The target was a BspA family leucine-rich repeat surface protein from Olsenella sp. AM30-3LB, possibly a single domain of it.

Target sequence: HFDTSQVTDMRWMFRGCESLTSLDVSSFDTSEVTDMDYMFYDCRSLTLLDVSHFDTSKVTSMRNMFYDCSSLNKITFGDKFVIN

Starting antibody Fv, numbered sequentially along each chain: VH: EVQLVESGGGLVQPGGSLRLSCAASGFSIEYRHIHWVRQAPGKGLEWVGWIFPVIGLTDYADSVKGRFTISADTSKNTAYLQMNSLRAEDTAVYYCARGDSGRLYWGQGTLVTVSS VL: DIQMTQSPSSLSASVGDRVTITCRASQDISDDLAWYQQKPGKAPKLLIYSADSLESGVPSRFSGSGSGTDFTLTISSLQPEDFATYYCQQNFDPPLTFGQGTKVEIK

Folding the sequences together gives this model.
Amino acid sequence: HFDTSQVTDMRWMFRGCESLTSLDVSSFDTSEVTDMDYMFYDCRSLTLLDVSHFDTSKVTSMRNMFYDCSSLNKITFGDKFVIN
Amino acid sequence: EVQLVESGGGLVQPGGSLRLSCAASGFSIEYRHIHWVRQAPGKGLEWVGWIFPVIGLTDYADSVKGRFTISADTSKNTAYLQMNSLRAEDTAVYYCARGDSGRLYWGQGTLVTVSS
Amino acid sequence: DIQMTQSPSSLSASVGDRVTITCRASQDISDDLAWYQQKPGKAPKLLIYSADSLESGVPSRFSGSGSGTDFTLTISSLQPEDFATYYCQQNFDPPLTFGQGTKVEIK
């Protein structure tokens, strides 16, 4: 757990975490984030992801955010998850 | 068994439009990247673009950006490639493919011929 | 974009020969490299993924090696059904790019 309230860039944060089977990002504050490119790229073992608390209203780029998450079968989105 | 079946190819005039379908079976496309890759006659493979259907996120090769649109209908488990403003250099066999951990699993392809 | 360069563009070989095809990436792509076989009129078929992992159902005479920028596909003892065109493809960073292909022909 750490404070992300001032973070503007979350590019590549979990890129290549191929063995990760679960990930808890519930403590993340994304309200000031502008770039999420590659954030979960190649998380091959992740089956579920809860991003219901993510606010993407200021995010201008999500290139390859979920690319190659070949085990995903559920993503939970919140009402502030938008594609700009 | 995982299968992808492309359809909708044919002969079209330059400047014309055509929509290809990629029907998937044996898996749900909703949380998978579905790619389009093309191969001009006697040439190599060129990536066209992809879609991540659950949120409609797409990306395109520069050569087709602004002319081609990839979409998906998860209730029909089908992806689509809408091709507008077609040019002779778009003549190719078009494949769809499922991405899986650095692997592509391909359909059989459908031929698009752009000729006067 | 990451450029993939295959060598040779074509080769002639006899049944039983050992065949080696190389692929060079324009930048480090770790092990994010796949090899495909394509026969005339057919879709590409996956042989090797992650540079050296053999896809299920692919004969053990096919093997891959390499990491970084230099990769090799080897067919240890060429069979009649192996006469085809082979493509490498990087999956390290989009746009996905392919080598130009290597045609393996009967001698």

Every structure here, and every verdict on whether binding rose, fell or held, was computed rather than measured.

## Step 1: Heavy 31 and 101, light 93

Heavy Y31N + heavy S101G + light D93E was expected to be a much weaker binder than the starting design, which stayed the incumbent. Heavy Y31 had lain against target N73, K74 and I75 and hydrogen-bonded to the I75 backbone. Heavy S101 had touched target R44, D68 and S70, and light D93 had bonded to target Y38. The variant could not be placed reliably, so the loss could not be traced to one swap.

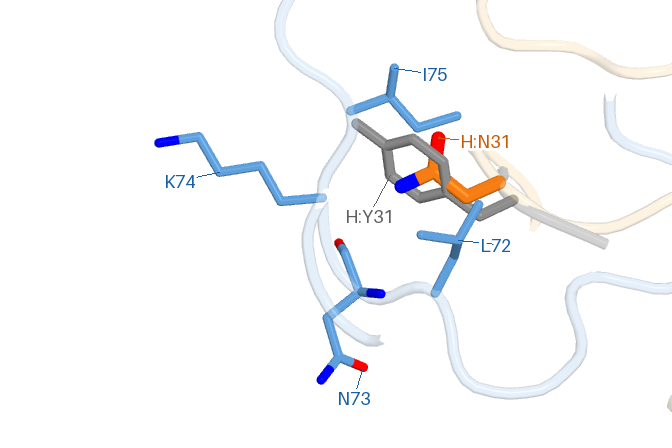
Heavy Y31N beside target L72, N73, K74 and I75, with the old side chain in gray, the new one in orange and the target in blue. Dashes in these pictures mark polar contacts in a single prediction; a bond that most other predictions lack is treated as absent in the text.

## Step 2: Heavy 33 and light 91

Heavy H33N + light N91D was predicted to be helpful and became the incumbent. Heavy N33 kept the histidine's contact with target Y67 and added a hydrogen bond to the backbone of target D68. Light D91 also held Y67, but gave up bonds to target Y41 and D68 and put a negative charge near D68. Elsewhere, light D93 gained a salt bridge to target R15, heavy W50 bonded to target N64, and heavy Y31 reached target L72. These gains may have outweighed the repulsion.

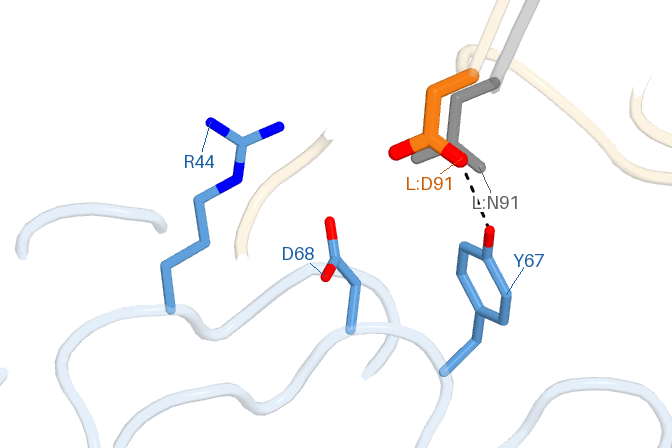
Light N91D with target R44, Y67 and D68.

## Step 3: Heavy 33, 59 and 101

The swaps heavy N33Y + D59W + S101E were expected to reduce affinity and were dropped. Heavy E101 formed a salt bridge with target R44, but heavy W59 merely rested against target R63, where the aspartate had paired with its charge. The bulkier heavy Y33 bonded to the backbone of target F66 instead of D68, and heavy I55 lost touch with F66. Crowding or the missing R63 bridge could have been responsible.

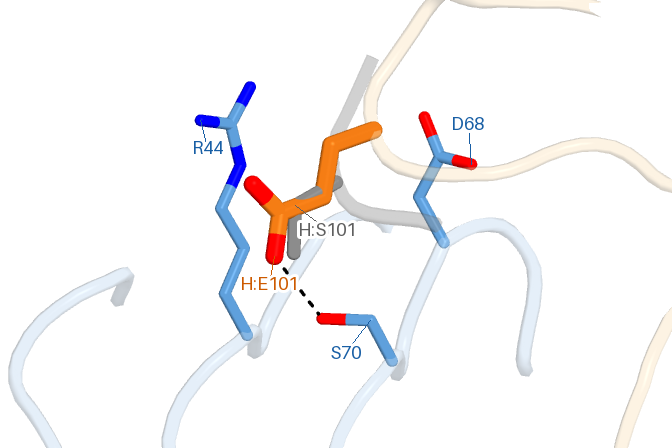
Heavy S101E with target R44, D68 and S70.

## Step 4: Heavy 100 and 102, light 91

With heavy D100K + heavy G102N + light D91Y, the design was expected to be a weaker binder, and the incumbent stood. Heavy N102 added hydrogen bonds to target D42 and D68. However, heavy K100 lost the aspartate's bond to target S70, light Y91 let go of target Y67, and the salt bridge from light D32 to target R44 disappeared. The new bonds apparently did not repay those losses.

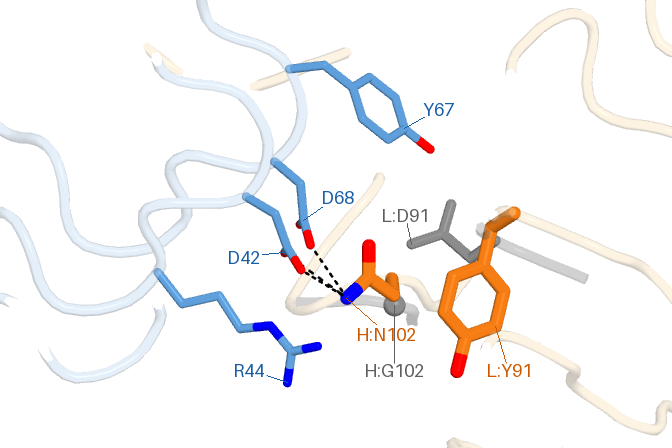
Heavy G102N and light D91Y with target D42, R44, Y67 and D68.

## Step 5: Heavy 31 and 55

Heavy Y31R + I55V was predicted to be very harmful and was discarded. No dependable complex emerged, leaving only the old contacts as clues. Heavy I55 had sat among target F66, F77, F81 and I83, a hydrophobic patch that a shorter valine might fill less well. At heavy 31, a flexible, charged arginine replaced the ring that had covered target L72 through I75.

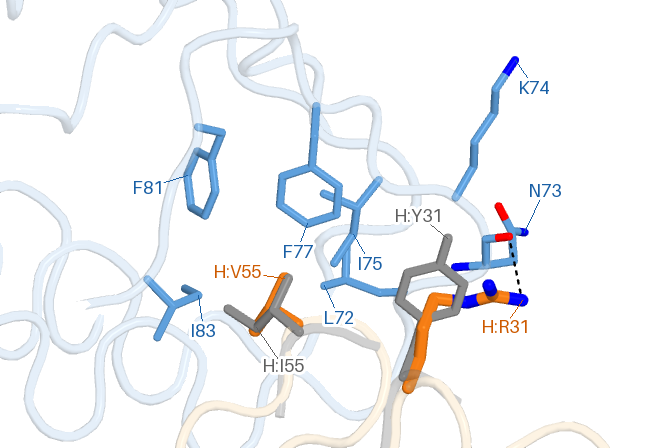
Heavy Y31R and I55V with target L72, N73, K74, I75, F77, F81 and I83.

## Step 6: Heavy 31 and 101, light 50

Reduced affinity was expected for heavy Y31T + heavy S101N + light S50D, so the incumbent stayed. Heavy N101 reproduced the serine's contacts, and light 50 only grazed target R44 before and after. Heavy T31 bonded to the backbone of target L72 but lost the tyrosine's broad packing and its bond to target I75. That seemed the likeliest cost, though the bridge from light D32 to R44 also broke.

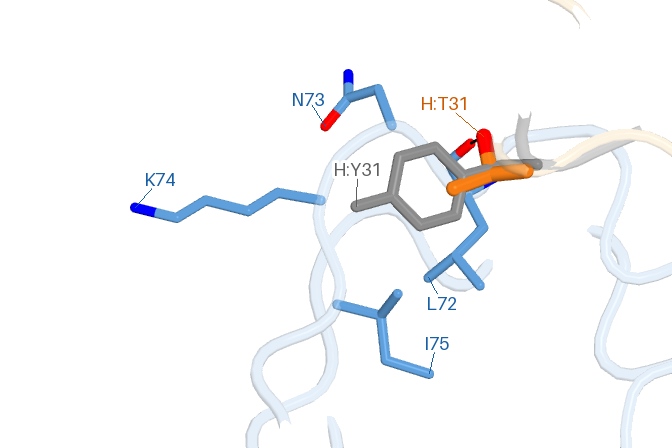
Heavy Y31T with target L72, N73, K74 and I75.

## Step 7: Heavy 59, light 93 and 94

Heavy D59E + light D93N + light P94T was predicted to be harmful and was set aside. Heavy E59 preserved the salt bridge with target R63. Neutral light N93 kept only a hydrogen bond to target R15 and left target Y38. Light T94 bonded to target R63 and N64 but abandoned the proline's packing on target Y41 and Y67. With light D32 also parting from target R44, the design had traded charge pairs and ring contacts for hydrogen bonds, apparently a poor exchange.

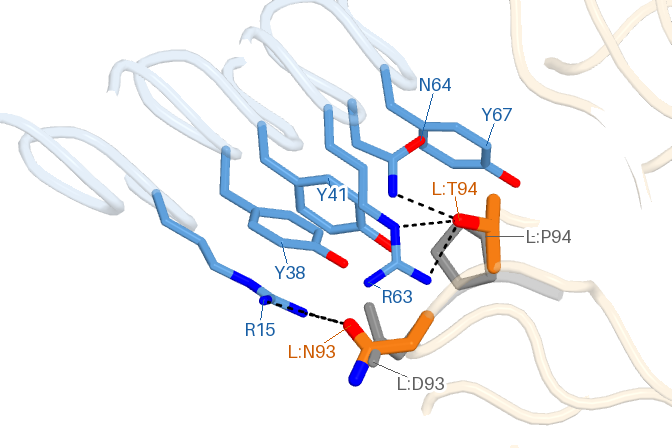
Light P94T and D93N with target R15, Y38, Y41, R63, N64 and Y67.

## Step 8: Heavy 52 and 57

The pair heavy F52G + L57W was expected to reduce affinity sharply and went no further. Heavy F52 had pressed against target F66 and I75, and heavy L57 against target M62. Glycine would strip out a hydrophobic ring, while tryptophan might not fit the leucine's space. With no trustworthy model of the complex, both ideas remained inferences.

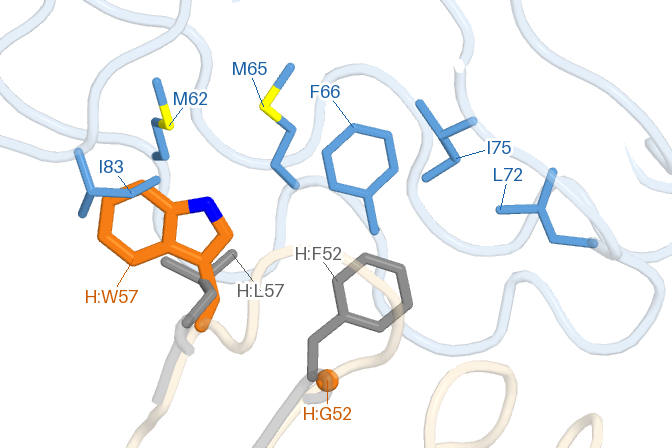
Heavy L57W and F52G, with the variant laid onto the earlier design's pose, beside target M62, M65, F66, L72, I75 and I83.

## Step 9: Heavy 33, light 31 and 91

Heavy N33H + light D31G + light D91N was expected to be a weaker binder and did not replace the incumbent. It undid step 2 and changed light 31, which had no stable target contact either way. Light N91 regained its bonds to target Y41 and D68, but heavy H33 lacked the bond to the D68 backbone. Salt bridges to target R44 and R63 also vanished, as did heavy W50's bond to target N64. This was consistent with asparagine being useful at heavy 33, without isolating it.

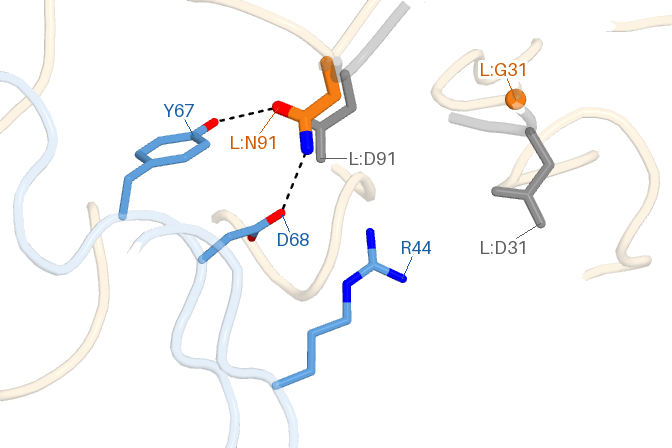
Light D91N and D31G with target R44, Y67 and D68.

## Step 10: Heavy 31 and 32, light 92

A large drop in affinity was expected from heavy Y31F + heavy R32Y + light F92E, and the incumbent held. Heavy F31 packed like tyrosine but, lacking the hydroxyl, lost the bond to the target I75 backbone. Heavy Y32 lost the arginine's bonds to the backbone of target S70 and L72. Contacts from heavy V54 to target F77 and light D32 to target R44 went too. Light E92 gained a salt bridge with target R15, which seemingly could not offset the loosened grip on the target's backbone.

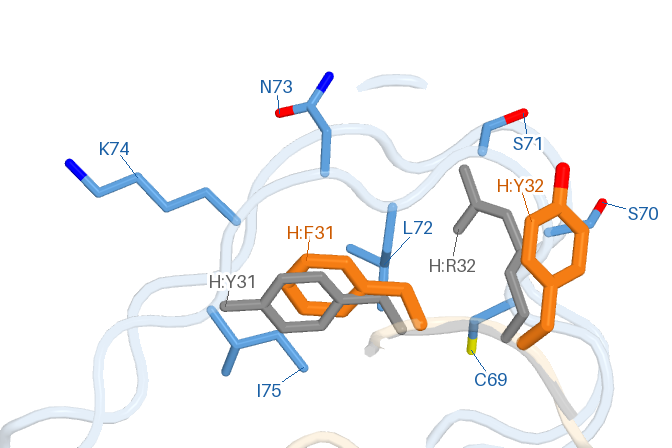
Heavy Y31F and R32Y with target C69, S70, S71, L72, N73, K74 and I75.

## Step 11: Heavy 31 and 33

Heavy Y31D + N33L was expected to be a far weaker binder and was rejected. The antibody shifted to a different pose, with heavy D31 against target Q6 and heavy L33 just brushing target R11. Removing both the tyrosine ring and the asparagine's bond to target D68 probably left too little to hold the earlier arrangement.

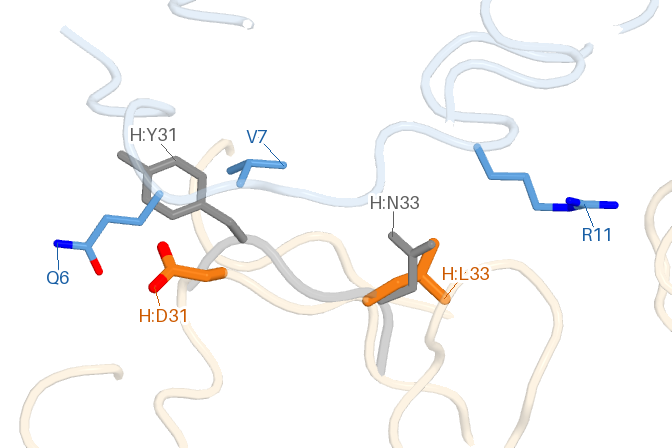
Heavy Y31D and N33L, with the old binder laid onto the new pose, beside target Q6, V7 and R11.

## Step 12: Heavy 50 and 101

Heavy W50Y + S101E was predicted to be harmless but no improvement, so the incumbent remained. Heavy Y50 kept the hydrogen bond to target N64 and the packing on target Y67. Heavy E101 retained the serine's contacts and again formed a salt bridge with target R44, with no net benefit. Its tolerance here suggested that the trouble in step 3 lay with the other swaps.

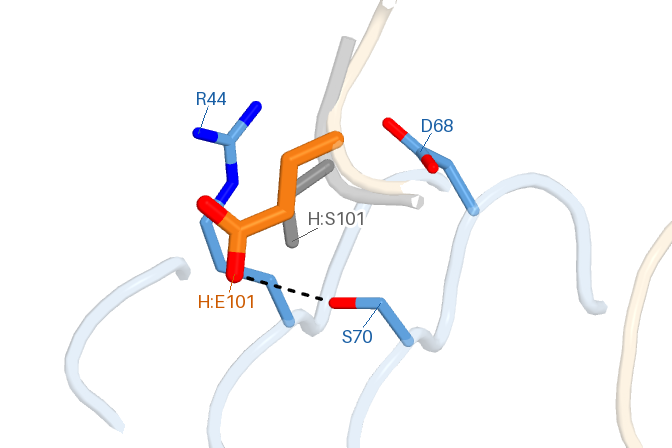
Heavy S101E with target R44, D68 and S70.

## Step 13: Heavy 50 and 57

For heavy W50I + L57S, the prediction was a steep loss of affinity, and neither swap was kept. The pose changed, leaving heavy I50 and S57 only skimming target W12 and M13. Isoleucine could not supply the tryptophan's hydrogen bond to target N64, and serine offered little of the hydrophobic surface that leucine had presented to target M62. Either might have unseated the antibody.

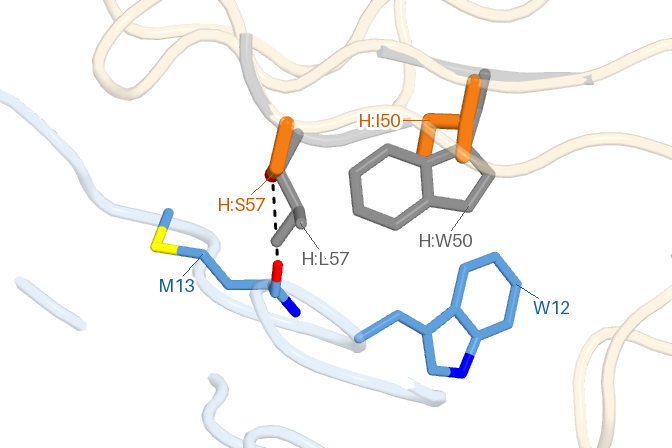
Heavy W50I and L57S, with the old binder laid onto the new pose, beside target W12 and M13.

## Step 14: Heavy 50 and 101 again

Heavy W50N + S101Y was expected to leave affinity about unchanged, and the incumbent stayed. Heavy N50 still bonded to target N64 but lost the ring's packing. Heavy Y101 lay against target R44 and D68, with backbone bonds to D68 and S70. That extra surface may have balanced the losses, which included light D32's bridge to R44 and light D93's hold on target Y38. A large ring was evidently not essential at heavy 50.

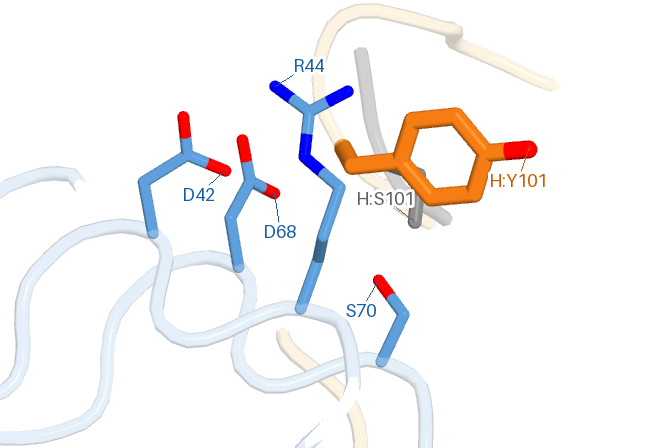
Heavy S101Y with target D42, R44, D68 and S70.

## Step 15: Heavy 55 and 99, light 91

Heavy I55L + heavy G99L + light D91N was expected to enhance affinity and took over as the incumbent. Heavy L55 covered the same hydrophobic patch as isoleucine, and heavy L57 now reached target I83. Heavy L99 packed against target Y67 and D68, where glycine had hardly made contact. Light N91 touched the target only faintly but removed the negative charge beside D68. Better filling and less repulsion were both plausible reasons, and the gain came despite heavy W50 losing its bond to target N64.

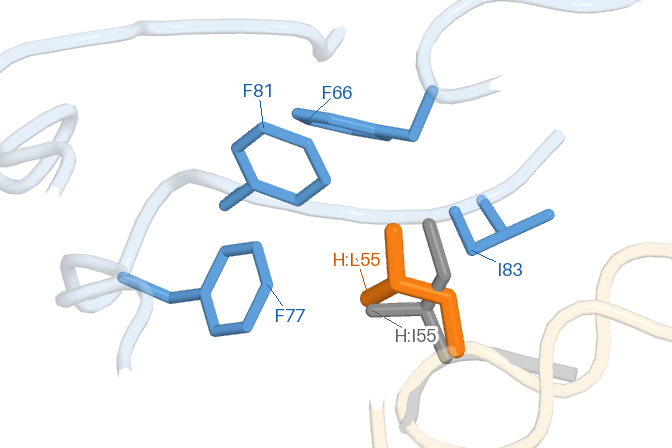
Heavy I55L with target F66, F77, F81 and I83.

## Step 16: Heavy 35 and 101, light 30

With heavy H35G + heavy S101W + light S30D, the design was expected to be a stronger binder and became the incumbent. Heavy W101 lay against target R44, a pairing that can favor an aromatic ring, and kept the backbone bond to target D68 while losing the one to S70. Heavy G35 gave up its contact with target Y67, but heavy W50 now bonded to Y67 and heavy D59 to target N64, perhaps because the neighbors had room to settle. Light 30 had no lasting target contact before or after. The contacts did not single out a cause.

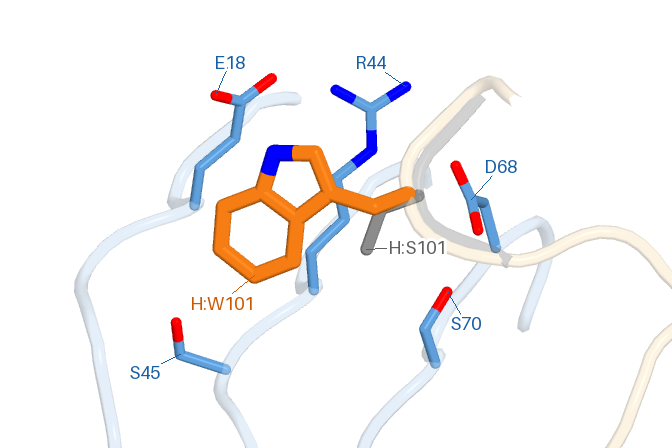
Heavy S101W with target E18, R44, S45, D68 and S70.

## What the predictions favored

The best design came from step 16 and was expected to be a far stronger binder than the start, with a confidently modelled interface. It carried heavy H33N + H35G + I55L + G99L + S101W and light S30D, with light 91 back at asparagine.

Final sequence: VH: EVQLVESGGGLVQPGGSLRLSCAASGFSIEYRNIGWVRQAPGKGLEWVGWIFPVLGLTDYADSVKGRFTISADTSKNTAYLQMNSLRAEDTAVYYCARLDWGRLYWGQGTLVTVSS VL: DIQMTQSPSSLSASVGDRVTITCRASQDIDDDLAWYQQKPGKAPKLLIYSADSLESGVPSRFSGSGSGTDFTLTISSLQPEDFATYYCQQNFDPPLTFGQGTKVEIK

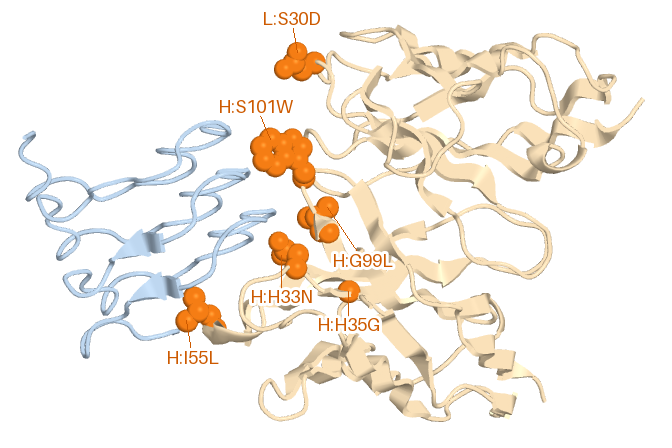
The final complex, with the target in pale blue, the binder in pale orange and the side chains that differ from the start as orange spheres.

Swaps always came in groups, so these preferences were inferred. The predictions favored tyrosine at heavy 31, packing along target L72 through I75 and bonding to the backbone, with heavy R32 holding the backbone of target S70 and L72. Every variant that replaced that tyrosine fared worse. They also favored hydrophobic side chains at heavy 52, 54, 55 and 57, covering target M62, F66, I75, F77, F81 and I83.

Around target Y67 and D68, the favored combination was a small hydrogen-bonding residue at heavy 33, leucine at heavy 99 and neutral asparagine at light 91. Heavy 50 tolerated side chains able to hydrogen-bond. Heavy 101 accepted varied residues, with tryptophan against target R44 in the best design. Acidic residues at heavy 59 and light 93 suited target R63 and R15, while light P94 packed on nearby target tyrosines.

The predictions argued against shrinking the hydrophobic side chains, putting tryptophan at heavy 57, or giving up packing and bonds to the target's backbone in exchange for a new salt bridge or hydrogen bond elsewhere.